# Reading a minibinder interface with a DUF2442 protein

A tyrosine on a helix of the target, a bacterial DUF2442 domain-containing protein, joins two phenylalanines in an aromatic patch beside an acidic strand. A 93-residue minibinder is modelled against this site. All structures and binding effects described here are computed, and none has been measured.

Target sequence: MSPKVIQVEPLESYQLRLTFSNGEIRRFDVTPYLNKGIFTELQNIEYFQQVKLSFGSIQWPHEQDFSADTLYLTSQPEEKTVEPIFSHSAR

Starting binder: MPYYIELLDNGVPILIEVIILKNEKSREEAKRKIKEIIKEKYGAKYEMGYRDLNGDIDAYFLTKSGVLIEVIAKLDKNGIAKLKIYRWVPKNQ

Modelled complex:
């Protein structure tokens, strides 16, 4: 059984940073799902950013969700990045 | 990228079963029962899902052998849930 999600952070390019109950931090790419049914709604960046924790996994306001197993088994271990991501402040 | 994404892009869903559930009191109870039924009948675990624009349940399940099952379920106000169960297959099998 995969660990539970205990923190979710939306990132650029439809990526999610997920912290799991076993201490791992992983990145999940939502891009492959963006043309599938109601998941197309996630293409709106403001909506994508409304993701929240829900019962050991994640959910968007209109009930788009993934199982914790899906999130864990298909995500990648996070590579250490040079912080901060200041490119967001561009005009 | 999960194997089944290619199947969703390039495959087709084939209707394999219709099940009628009665006395479903809520959308959440229906979702829970669907997960139990699909696990028992097809040996498949829940992967992802949502509520479509019509309010129907649209949920995907995967077996250990990689068979992708999709359930589209409509729950009416009388507690009747009609489940349409699809198996996804490649177009060029």
């Amino acid at each position: 059984m995969s660990p539970k999600v205990i923190q979710v952070e939306p990132l650029e390019s439809y990526q999610l940073r997920l912290t799991f109950s076993n201490g791992e931090i992983r990145r999940f790419d939502v891009t492959p799902y963006l043309n599938k049914g109601i998941f197309t709604e996630l293409q709106n960046i403001e909506y994508f950013q409304q993701v929240k924790l829900s019962f050991g996994s994640i959910q968007w306001p209109h009930e788009q969700d993934f199982s914790a197993d899906t999130l864990y088994l298909t995500s990648q271990p996070e590579e250490k990045t040079v912080e901060p991501i200041f490119s967001h402040s561009a005009r | 990228m999960p194997y089944y994404i290619e199947l969703l892009d390039n495959g087709v869903p084939i209707l394999i079963e219709v099940i009628i559930l009665k006395n479903e009191k809520s959308r959440e109870e229906a979702k829970r029962k669907i997960k139990e039924i699909i696990k028992e009948k097809y040996g498949a675990k829940y992967e992802m899902g949502y509520r479509d624009l019509n309010g129907d349940i649209d949920a995907y399940f995967l077996t250990k052998s990689g068979v992708l099952i999709e359930v589209i379920a409509k729950l009416d106000k009388n507690g009747i849930a009609k489940l349409k169960i699809y198996r996804w297959v490649p177009k060029n099998q």

At the start, the binder's first helix lies against target Pro32, Tyr33 and Lys36, and its second helix faces target Glu63. Its second strand pairs with the target backbone at Asp65 and Ser67. Each trial alters the working design, meaning the best design so far, and is compared with it.

## Trial 1

Problem: Should changing binder Asp9 to Asn, Arg27 to Lys and Met48 to Leu weaken binding?

Solution: Yes, predicted binding is far worse. Beforehand, Asp9 and Arg27 form salt bridges with target Lys36 and Glu63, while Met48 rests against target Tyr33, Phe39 and Phe66. The variant cannot be placed reliably, and no single change can be blamed.

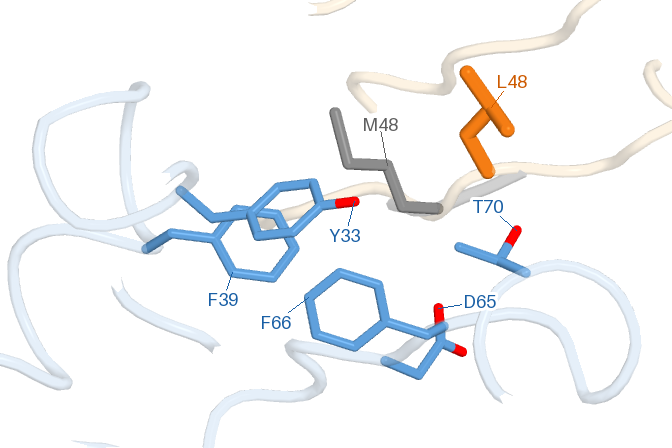
Met48 to Leu, overlaid on the earlier pose, with the old side chain gray, the new one orange, and target Tyr33, Phe39 and Phe66 blue. The close-ups each come from a single predicted structure, whose polar contacts are dashed; the text counts only contacts that most of the models share.

## Trial 2

Problem: What is the effect of changing binder Tyr46 to Arg?

Solution: Strongly negative, by prediction. Tyr46, on the second strand, lies against target Asp65 and Ser67 and hydrogen-bonds to both. Arginine leaves no dependable pose, suggesting that a complementary charge cannot replace the ring and its hydroxyl.

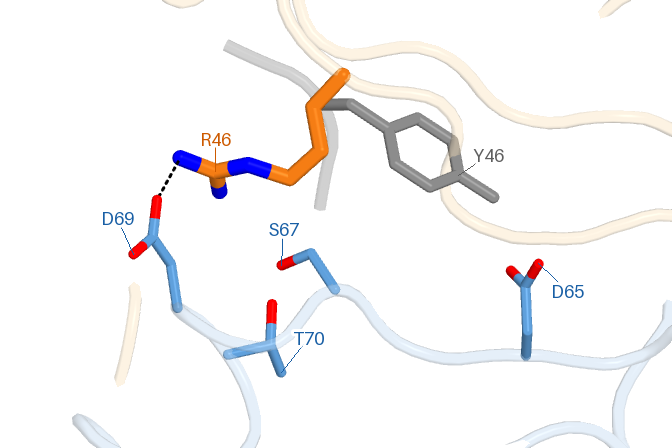
Tyr46 to Arg, with target Asp65, Ser67 and Asp69.

## Trial 3

Problem: Does the binder hold more tightly or more loosely with Ile5 to Leu, Glu28 to Lys and Glu47 to Gln?

Solution: More tightly in the model, and all three changes enter the working design. Leu5 keeps contact with target Pro32 and Tyr33 and adds Lys36. Lys28 touches target Phe55 and removes a negative charge near Glu63, plausibly easing repulsion. Gln47 preserves the hydrogen bonds to target Ser67 and Thr70. The three contributions cannot be separated.

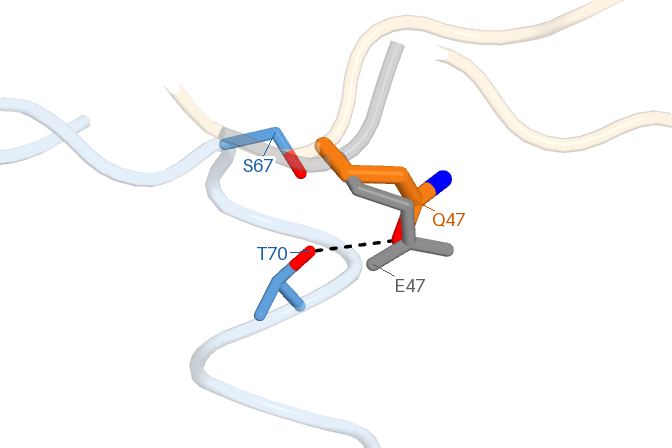
Glu47 to Gln, with target Ser67 and Thr70.

## Trial 4

Problem: Is the binder expected to keep, gain or lose binding with Tyr4 to Glu?

Solution: It is expected to lose binding. Tyr4, on the first helix, only grazes target Tyr33 and Thr70, and glutamate makes no lasting contact. Binder Met1 and Leu5 also lose touch with target Pro32 and Lys36, respectively, so the ring may help seat this end of the helix.

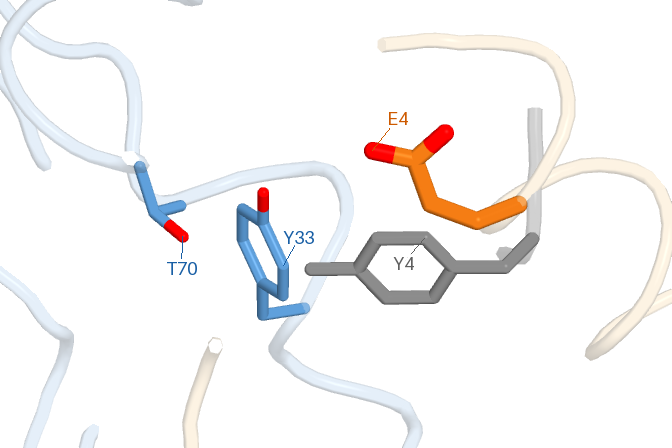
Tyr4 to Glu, with target Tyr33 and Thr70.

## Trial 5

Problem: Should changing binder Met48 to Ile weaken binding?

Solution: Yes, it is predicted to bind worse. The pose shifts, and residue 48 leaves the aromatic patch to make backbone hydrogen bonds with target Ser67 and Thr70. Binder Tyr46 also loses its hold on target Asp65. Flexible methionine probably fits where a shorter, branched side chain cannot.

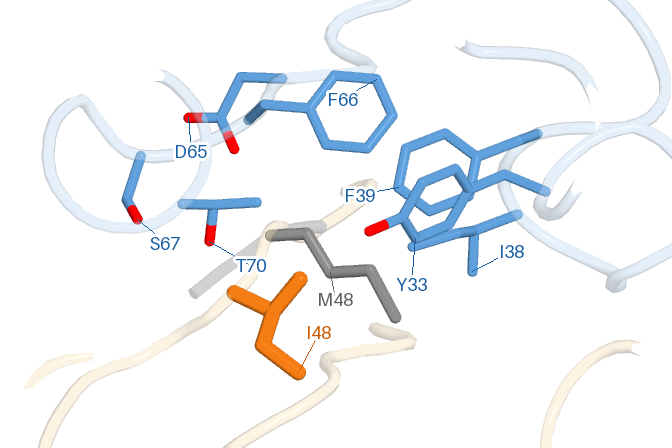
Met48 to Ile, with target Tyr33, Phe39, Phe66 and Ser67.

## Trial 6

Problem: What is the predicted effect of binder Leu5 to Met?

Solution: Negative. Methionine still meets target Pro32 and Tyr33 but misses Lys36. Leucine's forked tip may cover this surface better.

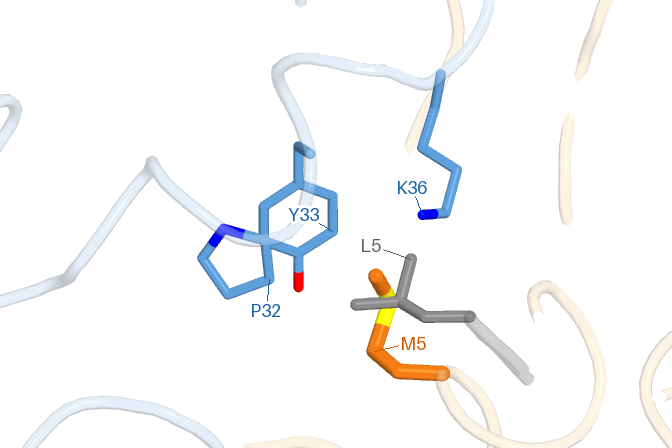
Leu5 to Met, with target Pro32, Tyr33 and Lys36.

## Trial 7

Problem: Does changing binder Gly49 to Asn tighten or loosen binding?

Solution: It greatly loosens predicted binding. Gly49 pairs backbone to backbone with target Asp65, and the variant has no trustworthy pose. A side chain may crowd the closely paired strands.

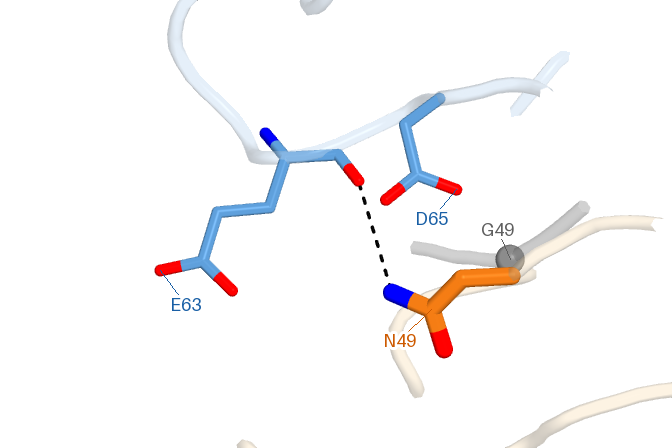
Gly49 to Asn, with target Glu63 and Asp65.

## Trial 8

Problem: Does the binder keep, gain or lose binding with Leu5 to Asp, Arg27 to His and Lys28 to Ile?

Solution: A large loss is expected. The original residues touch the target's Pro32 and Tyr33 surface, Glu63 and Phe55, respectively, and the variant yields no convincing complex. Aspartate against a hydrophobic surface could be costly, but its effect is not isolated.

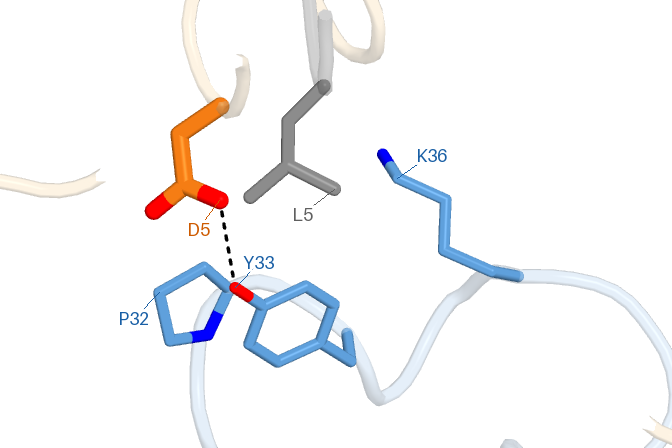
Leu5 to Asp, with target Pro32, Tyr33 and Lys36.

## Trial 9

Problem: Should the binder do worse with Gly49 to Pro?

Solution: Yes, far worse by prediction, with no reliable placement. Proline lacks a backbone amide hydrogen and fits strands poorly, so it probably disrupts the pairing with target Asp65.

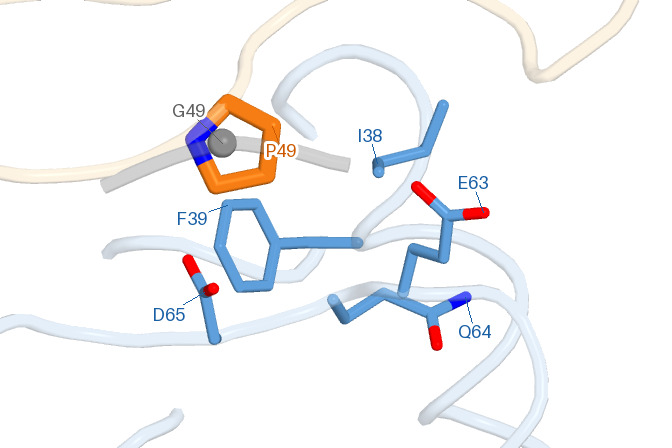
Gly49 to Pro, with target Glu63, Gln64 and Asp65.

## Trial 10

Problem: What is the combined effect of binder Glu6 to Tyr, Gly49 to Ala and Tyr50 to Phe?

Solution: Strongly negative in the model. Residue 6 stays off the interface, Ala49 still pairs with target Asp65, and Phe50 keeps target Ile38 and Gln64 while adding Phe39. These contacts do not explain the drop. Losing glycine is a suspect, given the other variants at position 49.

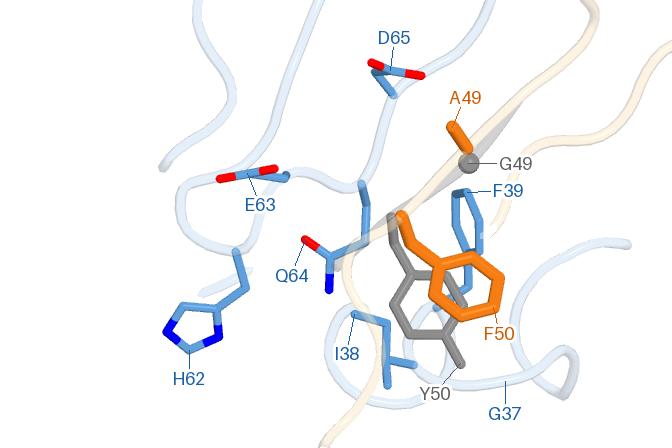
Tyr50 to Phe and Gly49 to Ala, with target Ile38, Phe39, Gln64 and Asp65.

## Trial 11

Problem: Does the binder hold more tightly or more loosely with Gln47 to Met?

Solution: More tightly, as computed, so Met47 joins the working design. Backbone pairing with target Ser67 persists, while a side-chain hydrogen bond to Thr70 gives way to packing, perhaps against threonine's methyl group. Binder Tyr4 also settles against target Tyr33 and hydrogen-bonds to it.

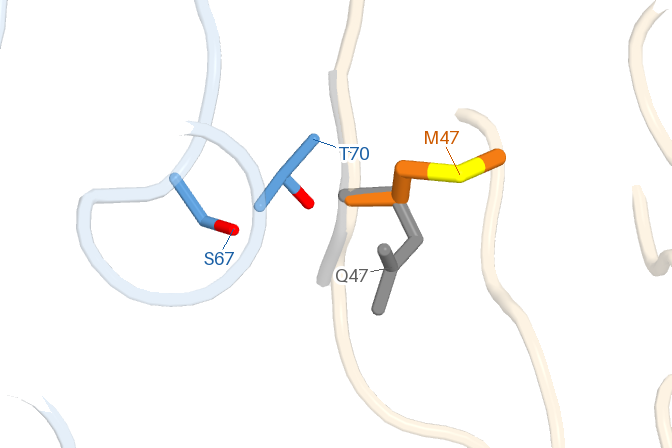
Gln47 to Met, with target Ser67 and Thr70.

## Trial 12

Problem: Is binding kept, gained or lost with binder Arg51 to Leu?

Solution: It is predicted to stay about the same, and the working design retains Arg51. Leucine still touches target Glu63, but the salt bridges to it from binder positions 51 and 27 both disappear. They appear to contribute little.

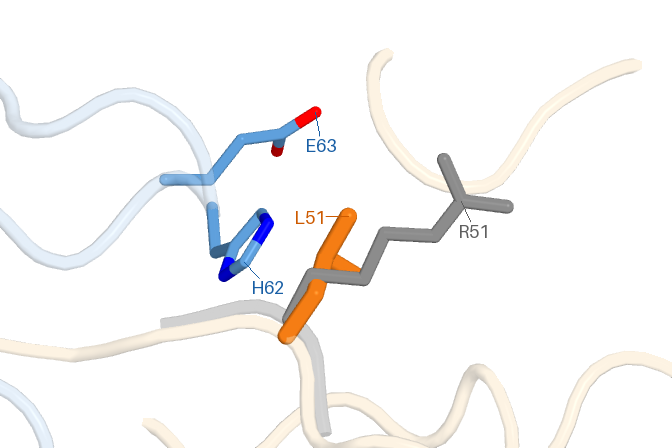
Arg51 to Leu, with target His62 and Glu63.

## Trial 13

Problem: Should changing binder Tyr46 to Phe weaken binding?

Solution: Yes, modelled binding is worse. The ring stays against target Asp65 but loses its hydrogen bond to that residue. Since only the hydroxyl is removed, that bond probably matters.

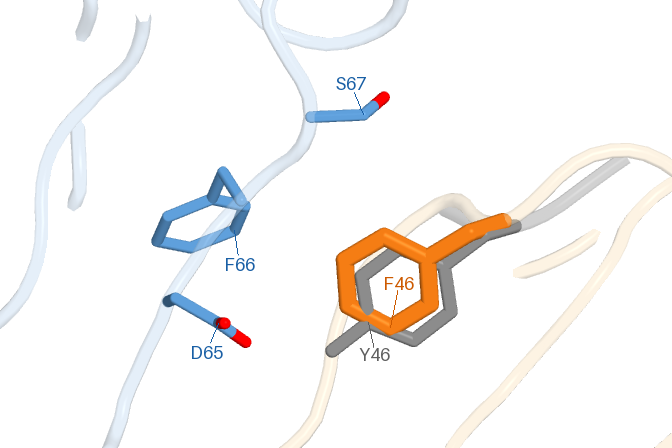
Tyr46 to Phe, with target Asp65, Phe66 and Ser67.

## Trial 14

Problem: What is the effect of binder Leu5 to Ile, Met48 to Glu and Arg51 to Phe?

Solution: Strongly negative by prediction, with no credible pose. Ile5 is compatible with the starting complex, and position 51 tolerates leucine. Suspicion therefore falls on Glu48, which would push a charge into the target's aromatic patch, although it is not tested alone.

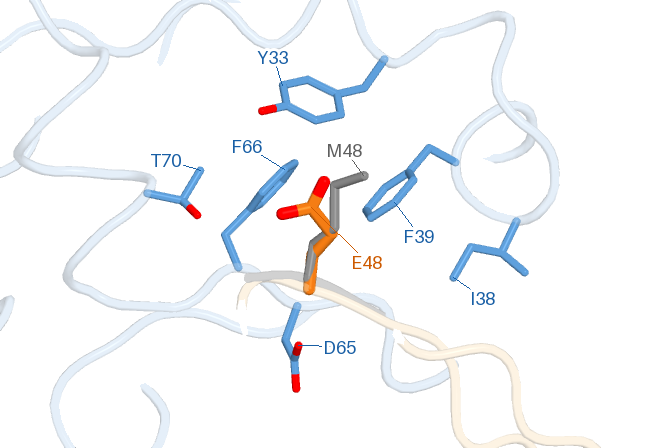
Met48 to Glu, with target Tyr33, Phe39 and Phe66.

## Trial 15

Problem: Do binder Tyr4 to Phe, Arg27 to His and Gly49 to Tyr tighten or loosen binding?

Solution: Together they greatly loosen predicted binding. Residue 4 trades target Tyr33 for Thr74, and residue 27 loses its bridge to target Glu63. Tyr49 keeps the backbone pairing and adds contact with Glu63, so new contacts alone do not guarantee improvement. The loss cannot be assigned to one change.

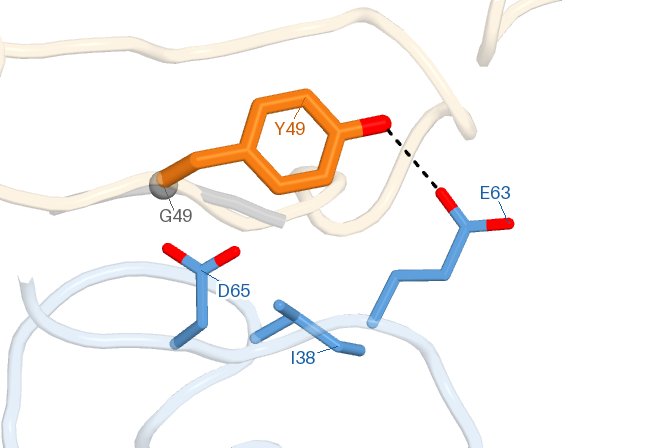
Gly49 to Tyr, with target Ile38, Glu63 and Asp65.

## Trial 16

Problem: Does the binder keep, gain or lose binding with Tyr60 to Met?

Solution: It is expected to lose binding. Tyr60 reaches from the third strand to target Ile38, whereas methionine finds no stable contact. Leaving Ile38 less covered may account for the loss.

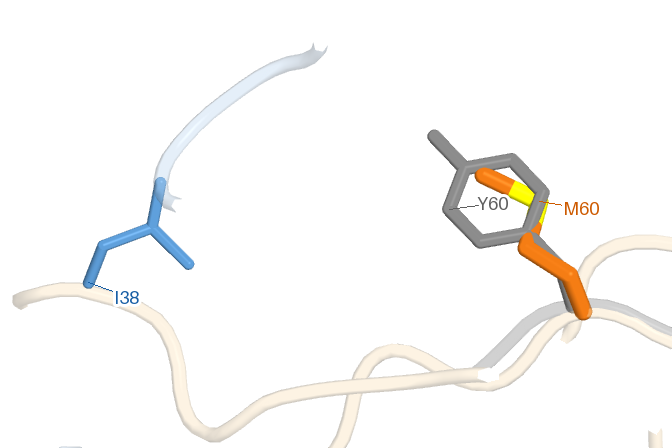
Tyr60 to Met, with target Ile38.

## Trial 17

Problem: Should the binder do worse with Asp52 to Thr?

Solution: No, it is predicted to bind better, and the change is kept. Asp52 has no persistent target contact, and threonine only brushes target Ile38. However, binder Tyr50 gains target Gly37 and Phe39, and binder Leu53 meets Ile38 as Tyr60 leaves it. Threonine suits strands and may help by positioning its neighbours.

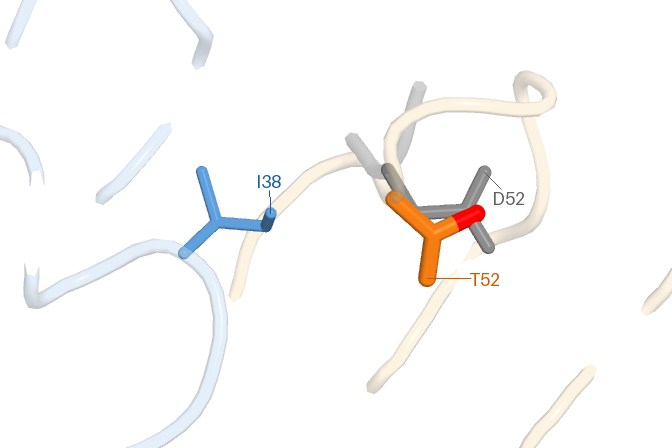
Asp52 to Thr, with target Ile38.

## What this target wants from a binder

The best design combines Ile5 to Leu, Glu28 to Lys, Glu47 to Met and Asp52 to Thr. It has a confidently modelled interface and is predicted to bind far better than the start.

Final binder: MPYYLELLDNGVPILIEVIILKNEKSRKEAKRKIKEIIKEKYGAKYMMGYRTLNGDIDAYFLTKSGVLIEVIAKLDKNGIAKLKIYRWVPKNQ

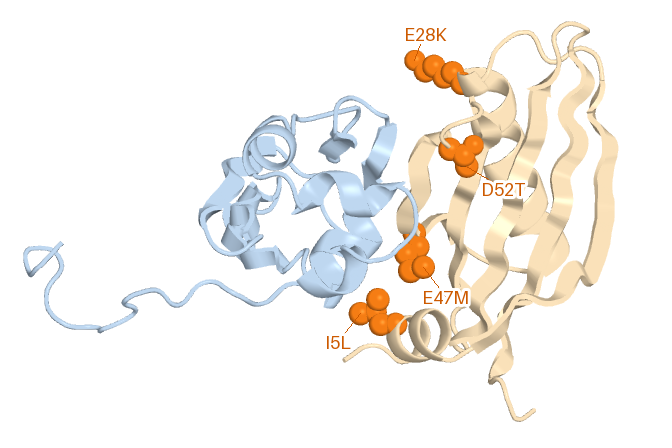
The final complex, with the target pale blue, the binder pale orange, and side chains that differ from the start as orange spheres.

The predictions favor a binder strand paired with target Asp65 and Ser67. Along it, they favor tyrosine with its hydroxyl at 46, methionine at 47 against target Thr70, flexible methionine at 48 in the aromatic patch, and glycine at 49. Threonine is preferred to aspartate at 52, with binder Tyr50 and Leu53 covering target Ile38.

Elsewhere on the binder, tyrosine is favored over glutamate at 4, leucine over methionine at 5, and tyrosine over methionine at 60, although Tyr60 no longer touches Ile38 in the final model. Salt bridges to target Glu63 appear dispensable.

The predictions argue against replacing binder Gly49 or Tyr46 and against branching at 48. More tentatively, since the evidence comes from combined changes, they discourage acidic residues at binder positions 5, 28 and 48.